# Fitting a helical minibinder to an acyl carrier protein

The site on this Kitasatospora acyl carrier protein poses a problem of mixed chemistry. Exposed leucine, valine and methionine side chains lie among polar groups and close to several carboxylates. A binder has to cover greasy surface while leaving the neighbouring charges either paired or in water.

The target sequence: MTDIASEQIPDVISQLVNLIAPTKKDRIGPDTKLVSELGYHSLAMVQMGLTLEDVFEFDGLPQERASALETVQEITDLVRELLDEGEGVLPTVDHLQSIVVPLGGDWPPAS

The starting binder, 66 residues long: NDDDDDEREWYRFLARILYELIDTASEEEITIILDAIKDLMGDHVSEEQVENLKRLIKRRRERRRR

Co-folded model of the target and the binder:
């Protein structure tokens, strides 16, 4: 089947974070800081939030929780929490592709 | 430094305004707002990022119309 598995969520988040980041890094880990290491400003945060809503079909992200996110892992944890609560859905590969390709990426990332 | 704190609060304010207008402003108004934000933030915001945000807002509106 062509659905993204829940085990792949960290990889999906890492790719999206790097594609949106004003400062690109070769490696992004769970402790990577959005602002100080990847250069995220408020518009990049808005873009990330809207992208997550689009990828996972969330009906909005709480702004206070989104503005408090500091690391890649915190994004991953938020997404997992919302999905566990029944919010949104795991995307198909085709749906994820439709979002990452315009950002200059590919899923799965080319090696 | 006090300048860093003011800049972060200014960016947060702009993001909040964008979110408040995201569902009600016209595409032309969103473009004006994003262009103004780009001018204020200078090199921190690229033309590509502005185009990506416009696309995301349009997709959000299409999704919410259902």
């Amino acid at each position: 089947m062509t659905d993204i598995a829940s085990e792949q969520i960290p990889d999906v988040i890492s790719q999206l974070v790097n594609l949106i980041a004003p400062t690109k890094k070769d490696r992004i880990g769970p402790d990577t800081k959005l602002v100080s290491e990847l250069g995220y400003h408020s518009l990049a945060m808005v873009q990330m939030g809207l992208t997550l809503e689009d990828v996972f079909e969330f009906d909005g992200l709480p702004q206070e929780r989104a503005s408090a996110l500091e690391t890649v892992q915190e994004i991953t944890d938020l997404v997992r929490e919302l999905l566990d609560e029944g919010e949104g859905v795991l995307p198909t590969v085709d749906h994820l592709q439709s979002i990452v390709v315009p950002l200059g990426g590919d899923w799965p990332p080319a090696s | 430094n006090d300048d860093d704190d003011d800049e972060r609060e200014w960016y947060r304010f702009l993001a909040r305004i964008l979110y408040e207008l995201i569902d009600t402003a016209s595409e032309e108004e969103i473009t004006i707002i994003l262009d103004a934000i780009k001018d204020l933030m200078g090199d921190h915001v690229s033309e590509e990022q502005v185009e990506n945000l416009k696309r995301l807002i349009k997709r959000r509106r299409e999704r919410r119309r259902r």

All structures here were computed, and every verdict on binding came from a prediction, with nothing measured.

In the starting model, the binder's helix 1 lay across the target's His41, Ser42 and Val46. The loop after helix 2 met the target's Leu43, and helix 3 ran past Gln47 and Leu50 to present arginines to Glu53, Asp54 and Asp59. Each design made substitutions in the best binder so far, called the parent, and was compared with it.

## Helix 1 and the target's Ser42

The first design put asparagine in place of both Arg12 and Tyr19, and the prediction was no real change from the parent. Asn12 hydrogen-bonded to the target's Ser42, which the arginine had only brushed. Asn19 was too short to keep the tyrosine's hold on the target's Val46 and Gln63. A polar gain may have offset a packing loss, and the parent stayed.

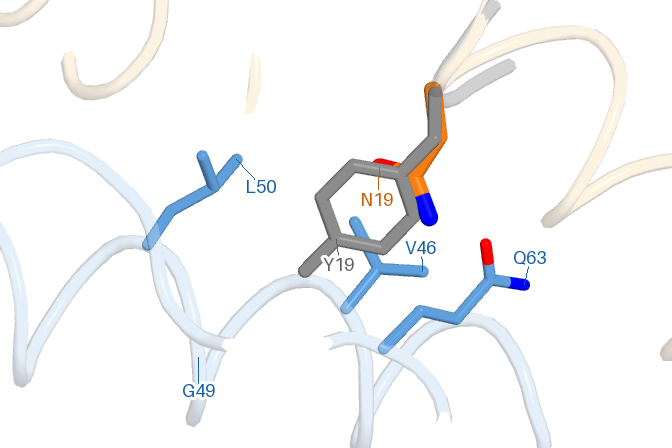
Asparagine in place of Tyr19 near the target's Val46, Leu50 and Gln63, with the old side chain gray, the new one orange and target residues blue. Throughout, dashed lines are the polar contacts of just the one model drawn; the text follows the consensus of the predictions, so the two can differ.

## Along helix 3

With phenylalanine in place of Arg8 and glutamine in place of Arg63, the binder was predicted to bind about as well as before. Arg8 had only grazed the target's Val35, and Phe8 found no lasting partner. Gln63 gave up the arginine's salt bridges to the target's Glu53 and Asp54, but the binder's Arg59 gained a hydrogen bond to the target's Ser98. Neither substitution was kept.

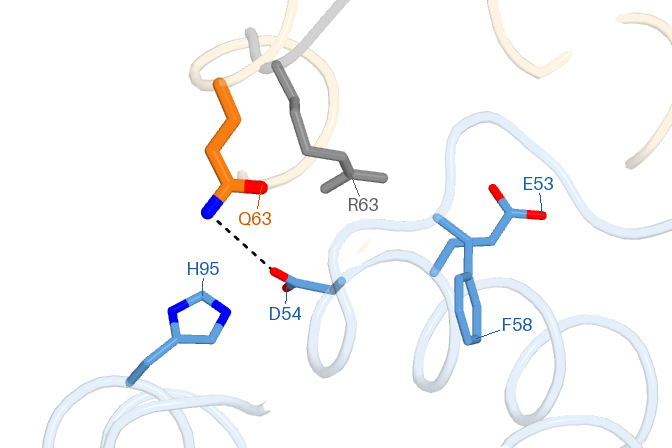
Glutamine in place of Arg63, with the target's Glu53, Asp54, Phe58 and His95.

Introducing serine in place of Gln49 left predicted binding steady. The glutamine had made only glancing contact with the target's His41, Ala44 and Gln47, so there was probably little for the shorter serine to lose. The parent was unchanged.

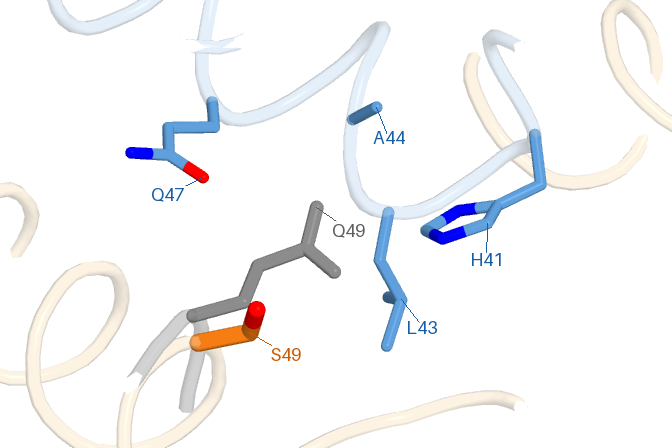
Serine in place of Gln49, with the target's His41, Leu43, Ala44 and Gln47.

Tyrosine in place of Arg63 was also a computed tie, and was set aside. The ring made no consistent contact, and the salt bridges disappeared again, while the binder's Arg59 hydrogen-bonded to the target's His95 and Ser98. Arg63 seemed dispensable here, perhaps because neighbouring arginines still faced the acids.

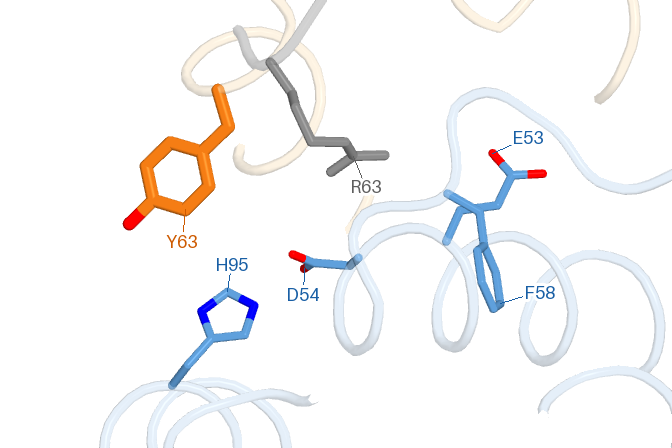
Tyrosine in place of Arg63, with the target's Glu53, Asp54, Phe58 and His95.

With serine in place of Gln49 and valine in place of Leu53, the model suggested much the same binding. Ser49 hardly reached the target's Gln47. Val53 kept the leucine's contacts with the target's Leu43 and Gln47 but fell short of Val46. The smaller side chain was apparently tolerated, though the pair was not carried forward.

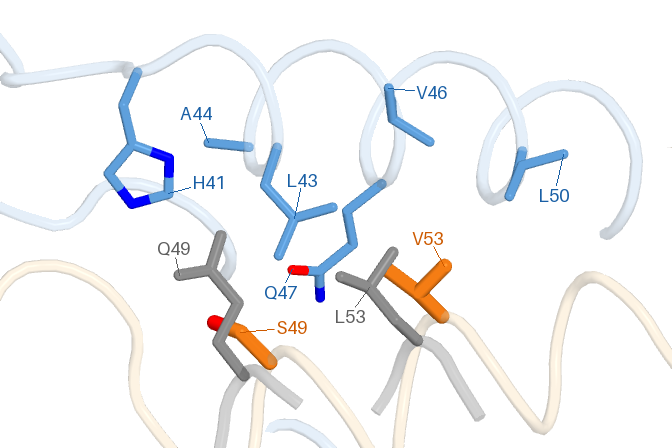
Valine in place of Leu53 and serine in place of Gln49, near the target's His41, Leu43, Val46 and Gln47.

## The hydrophobic patch around Val46

Introducing threonine in place of Leu14, methionine in place of Tyr19 and threonine in place of Ser46 gave tighter predicted binding. Thr14 rested against the target's Ser42, where the leucine had made no lasting contact. Met19 kept the tyrosine's contacts with the target's Val46 and Gln63 and added Leu50, which the binder's Ile22 let go. Thr46, like the serine, stayed clear of the target.

Methionine's flexible, nonpolar chain plausibly suited this greasy patch. However, the binder's Tyr11 and Arg12 also gained contacts, with the target's Val35 and Ser67 respectively, and no single substitution could take the credit. All three entered the new parent.

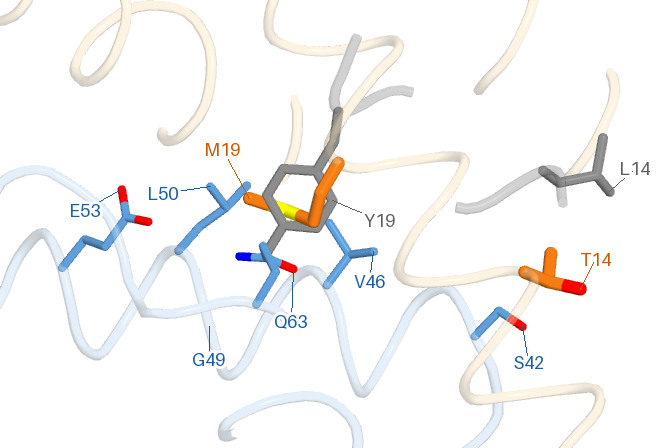
Methionine in place of Tyr19 and threonine in place of Leu14, with the target's Ser42, Val46, Leu50 and Gln63.

Aspartate in place of Tyr11, methionine in place of Leu34 and phenylalanine in place of Leu53 made a predicted regression. The tyrosine had spread across the target's Val35, Tyr40, His41 and Met45. Asp11 hydrogen-bonded to Ser42 and still touched His41, but abandoned the others. Met34 made firmer contact with the target's Leu43, and Phe53 traded Gln47 for Leu50. Swapping a broad aromatic surface for a small charged group was a likely cost, though it was not tested alone. The design was dropped.

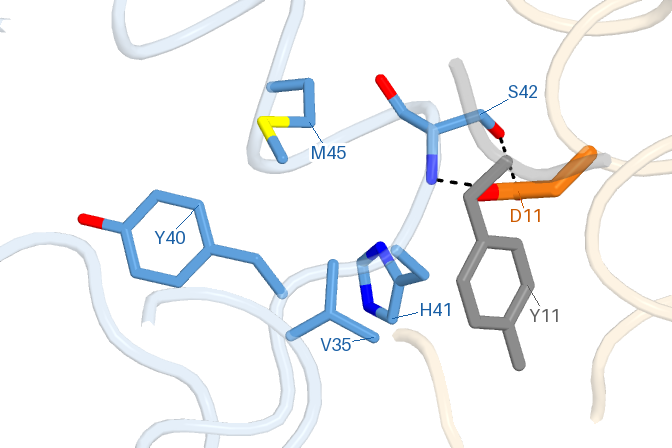
Aspartate in place of Tyr11, with the target's Val35, Tyr40, His41, Ser42 and Met45.

With methionine in place of Leu18, glutamate in place of Met19 and methionine in place of Leu53, the binder was expected to bind less well. Met18 kept the contact with the target's Val46, and Met53 added Leu50 to the leucine's partners. Glu19, though, left the target's Val46, Leu50 and Gln63 for Pro62, and the binder's Tyr11 lost its backbone hydrogen bond to Ser42. Neutral asparagine had been tolerated at position 19 in an earlier combination, so a carboxylate beside nonpolar surface may have been the trouble. The parent stayed.

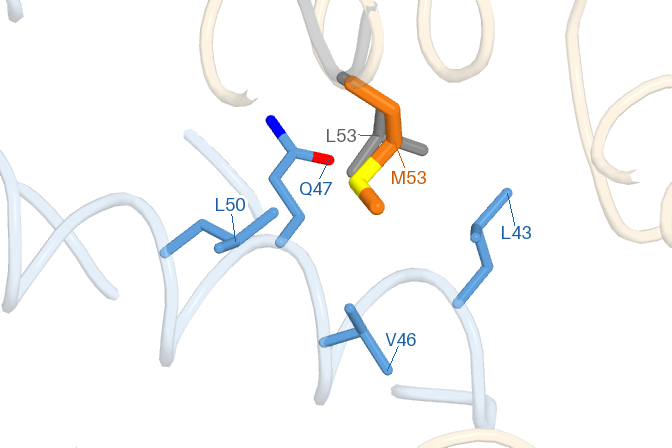
Methionine in place of Leu53, with the target's Leu43, Val46, Gln47 and Leu50.

## The target's Ser67 to Glu70

Introducing isoleucine in place of Arg12 tightened predicted binding. In the parent, the arginine had lain against the target's Met45 and Ser67, hydrogen-bonded to the backbone of Ser67 and Leu69, and formed a salt bridge with Glu70. Ile12 kept only the packing, but the binder's Arg8 took up hydrogen bonds to the backbone of Ser67, Ala68 and Leu69. This looked like a better division of labour, with a nonpolar residue covering the methionine and an arginine one turn away serving the backbone. Ile12 was carried forward.

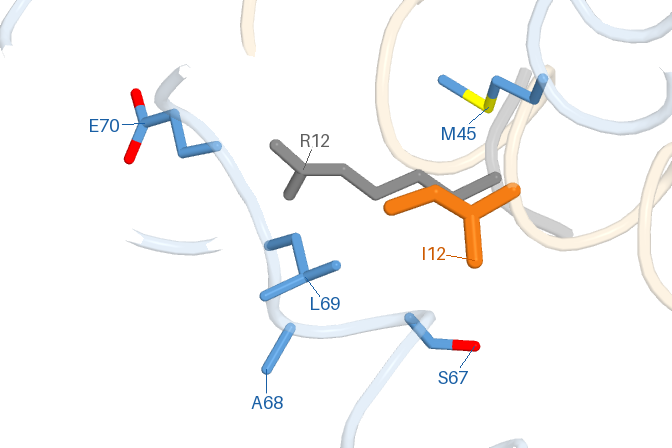
Isoleucine in place of Arg12, with the target's Met45 and Ser67 through Glu70.

Alanine in place of Arg8 was a computed step backward. Alanine still touched the target's Val35, but could neither reach Glu70 nor donate side-chain hydrogen bonds to the backbone. The binder's Tyr11 also slipped off the target's Tyr40. Arg8 had been replaceable in the starting design, where it hardly engaged the target, so its value evidently depended on the role it had since acquired. It was retained.

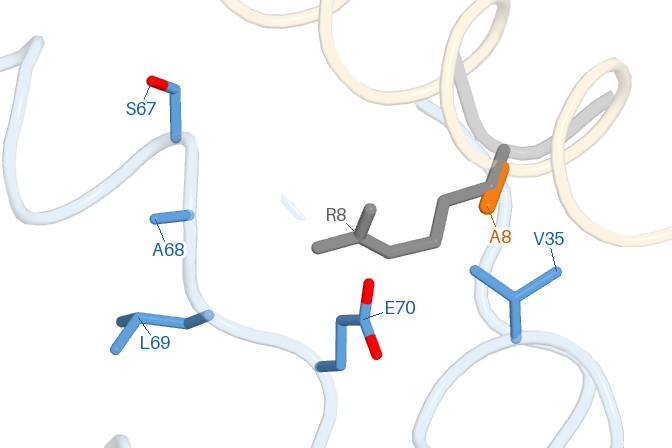
Alanine in place of Arg8, with the target's Val35 and Ser67 through Glu70.

## The binder's loop and the central contacts

With valine in place of both His44 and Leu53, the binder was predicted to bind better. Val44 replaced a backbone hydrogen bond to the target's His41 with nonpolar contact against the same residue. Val53 again held the target's Leu43 and Gln47 without Val46. The binder's Gln49 settled against Leu43 as its Ile37 withdrew.

Val53 had brought no gain alongside Ser49 in an earlier parent, so the benefit may have come from Val44, or from having Gln49 available. The two valines were not separated, and both joined the parent.

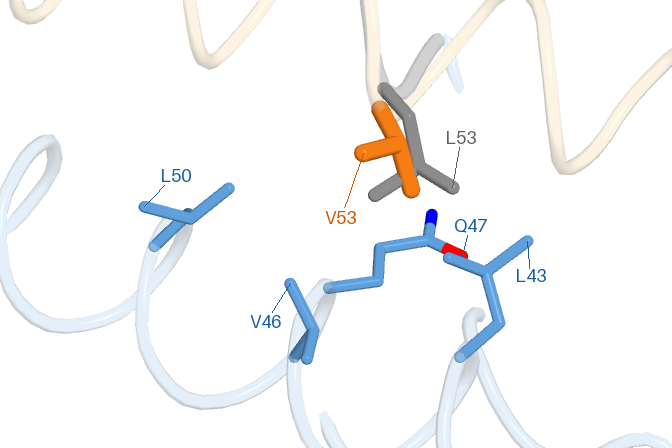
Valine in place of Leu53, with the target's Leu43, Val46, Gln47 and Leu50.

Introducing leucine in place of Ile12 and methionine in place of Val45 loosened predicted binding. Both kept their predecessors' partners on the target, Met45 and Ser67 for position 12 and Leu43 for position 45. Elsewhere, the binder's Ala15 lost touch with the target's Met45, and its Asp5 came close to the like-charged Glu70. Those shifts might have contributed, but the contacts offered no clear explanation. Neither substitution was kept.

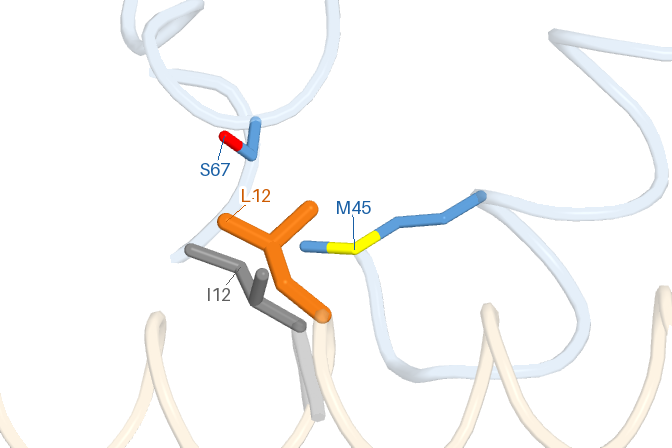
Leucine in place of Ile12, with the target's Met45 and Ser67.

## Helix 3 and the acidic edge

Phenylalanine in place of Ile57, tyrosine in place of Arg59 and leucine in place of Arg60 made a large predicted regression. Phe57 pressed on the target's Leu50, which the isoleucine had only skimmed. Tyr59 and Leu60 lay against the acidic edge but could not replace the arginines' salt bridges to Asp54 and Glu53. The binder's Arg63 and Arg64 also lost their bridges to Asp54 and Asp59. Covering carboxylates without a countercharge probably cost more than the added packing returned, and the design was discarded.

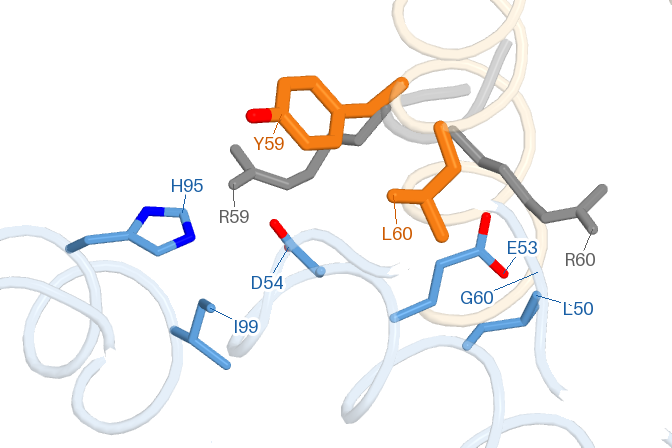
Leucine in place of Arg60 and tyrosine in place of Arg59, near the target's Leu50, Glu53, Asp54 and His95.

With lysine in place of Leu18, phenylalanine in place of Arg59 and lysine in place of Arg63, the model pointed to far weaker binding. Lys18 left the target's Val46 and only brushed Gln63 and Ser67. Phe59 touched the target's Asp54 without pairing its charge, while Lys63 lost its bridge to that residue and grazed Glu57. The binder's Arg8 lost backbone hydrogen bonds as well. With both hydrophobic and ionic contacts damaged, the blame could not be divided. The parent stayed.

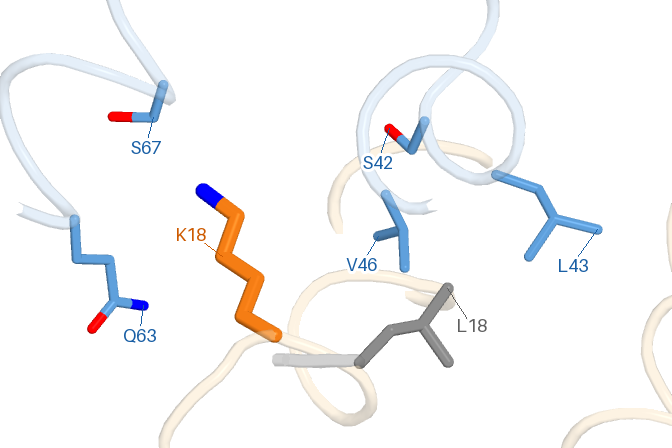
Lysine in place of Leu18, with the target's Ser42, Leu43, Val46, Gln63 and Ser67.

Introducing histidine in place of Arg60 gave looser predicted binding. His60 touched the target's Leu50 and hydrogen-bonded to Glu53, but the salt bridge was gone. Histidine is mostly uncharged at neutral pH, so this lone substitution suggested that the charge itself mattered, in keeping with the design that had leucine here. Arg60 was retained.

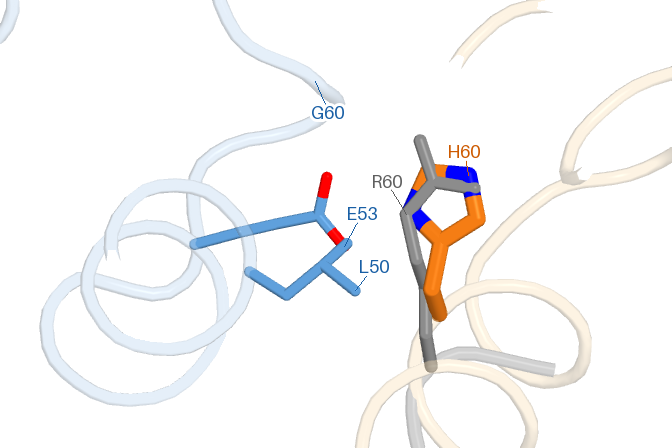
Histidine in place of Arg60, with the target's Leu50, Glu53 and Gly60.

## The loop and the start of helix 3

Proline in place of Gly42 and glutamine in place of Glu48 brought no appreciable predicted change. Neither position held a lasting contact with the target before or after, so stiffening the loop and removing a charge apparently mattered little. The parent was kept.

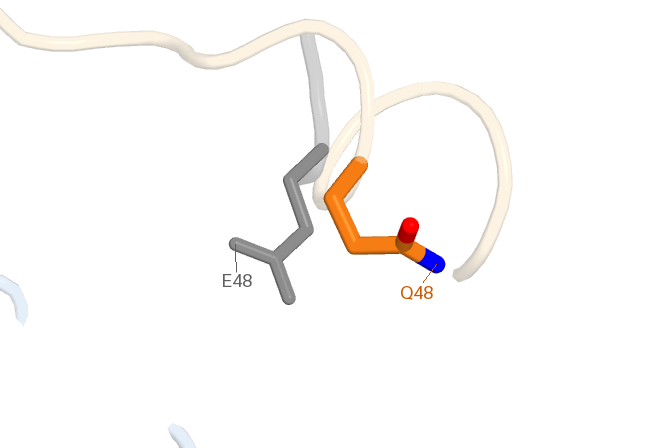
Glutamine in place of Glu48, with no target residue close enough to be drawn.

## What this target wants from a binder

The best design overall carried Ile12, Thr14, Met19, Val44, Thr46 and Val53. It was predicted to bind far better than the starting design, and its interface was modelled with confidence.

Its sequence: NDDDDDEREWYIFTARILMELIDTASEEEITIILDAIKDLMGDVVTEEQVENVKRLIKRRRERRRR

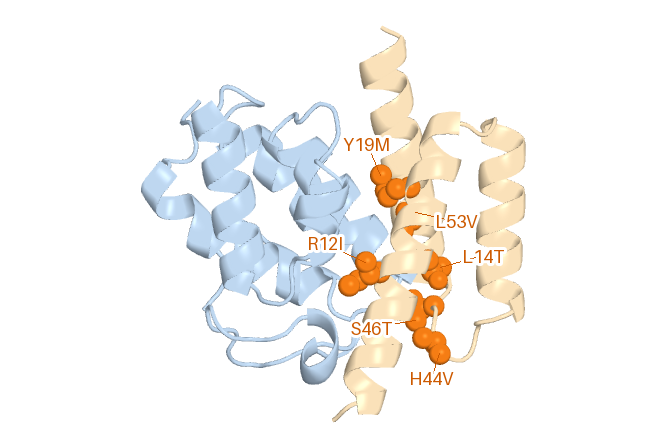
The final complex, with the target pale blue, the binder pale orange and the side chains that differ from the start as orange spheres.

On the binder's helix 1, the predictions favored isoleucine at position 12 against the target's Met45, together with arginine at 8 to hydrogen-bond to the backbone of Ala68 and Leu69. With less certainty, since these were changed only in combination, they favored tyrosine at 11 over Val35, His41 and Met45, threonine at 14 beside Ser42, and nonpolar leucine and methionine at 18 and 19 over Val46. Designs with a charge at 11, 18 or 19 all fared worse.

Around the target's His41 and Leu43, the predictions favored compact valines at binder positions 44, 45 and 53, with Gln49 alongside and Leu56 covering the target's Gln47 and Leu50. Methionine at 45, and methionine or phenylalanine at 53, appeared only in designs predicted to be weaker, though always with other substitutions.

At the acidic edge, the predictions favored arginine at binder position 60 for Glu53, and probably at 59 for Asp54. Arg64 paired with Asp59 but was never substituted, and Arg63 was replaceable in the starting design. The change they most discouraged here was trading salt bridges for hydrophobic bulk against the target's carboxylates.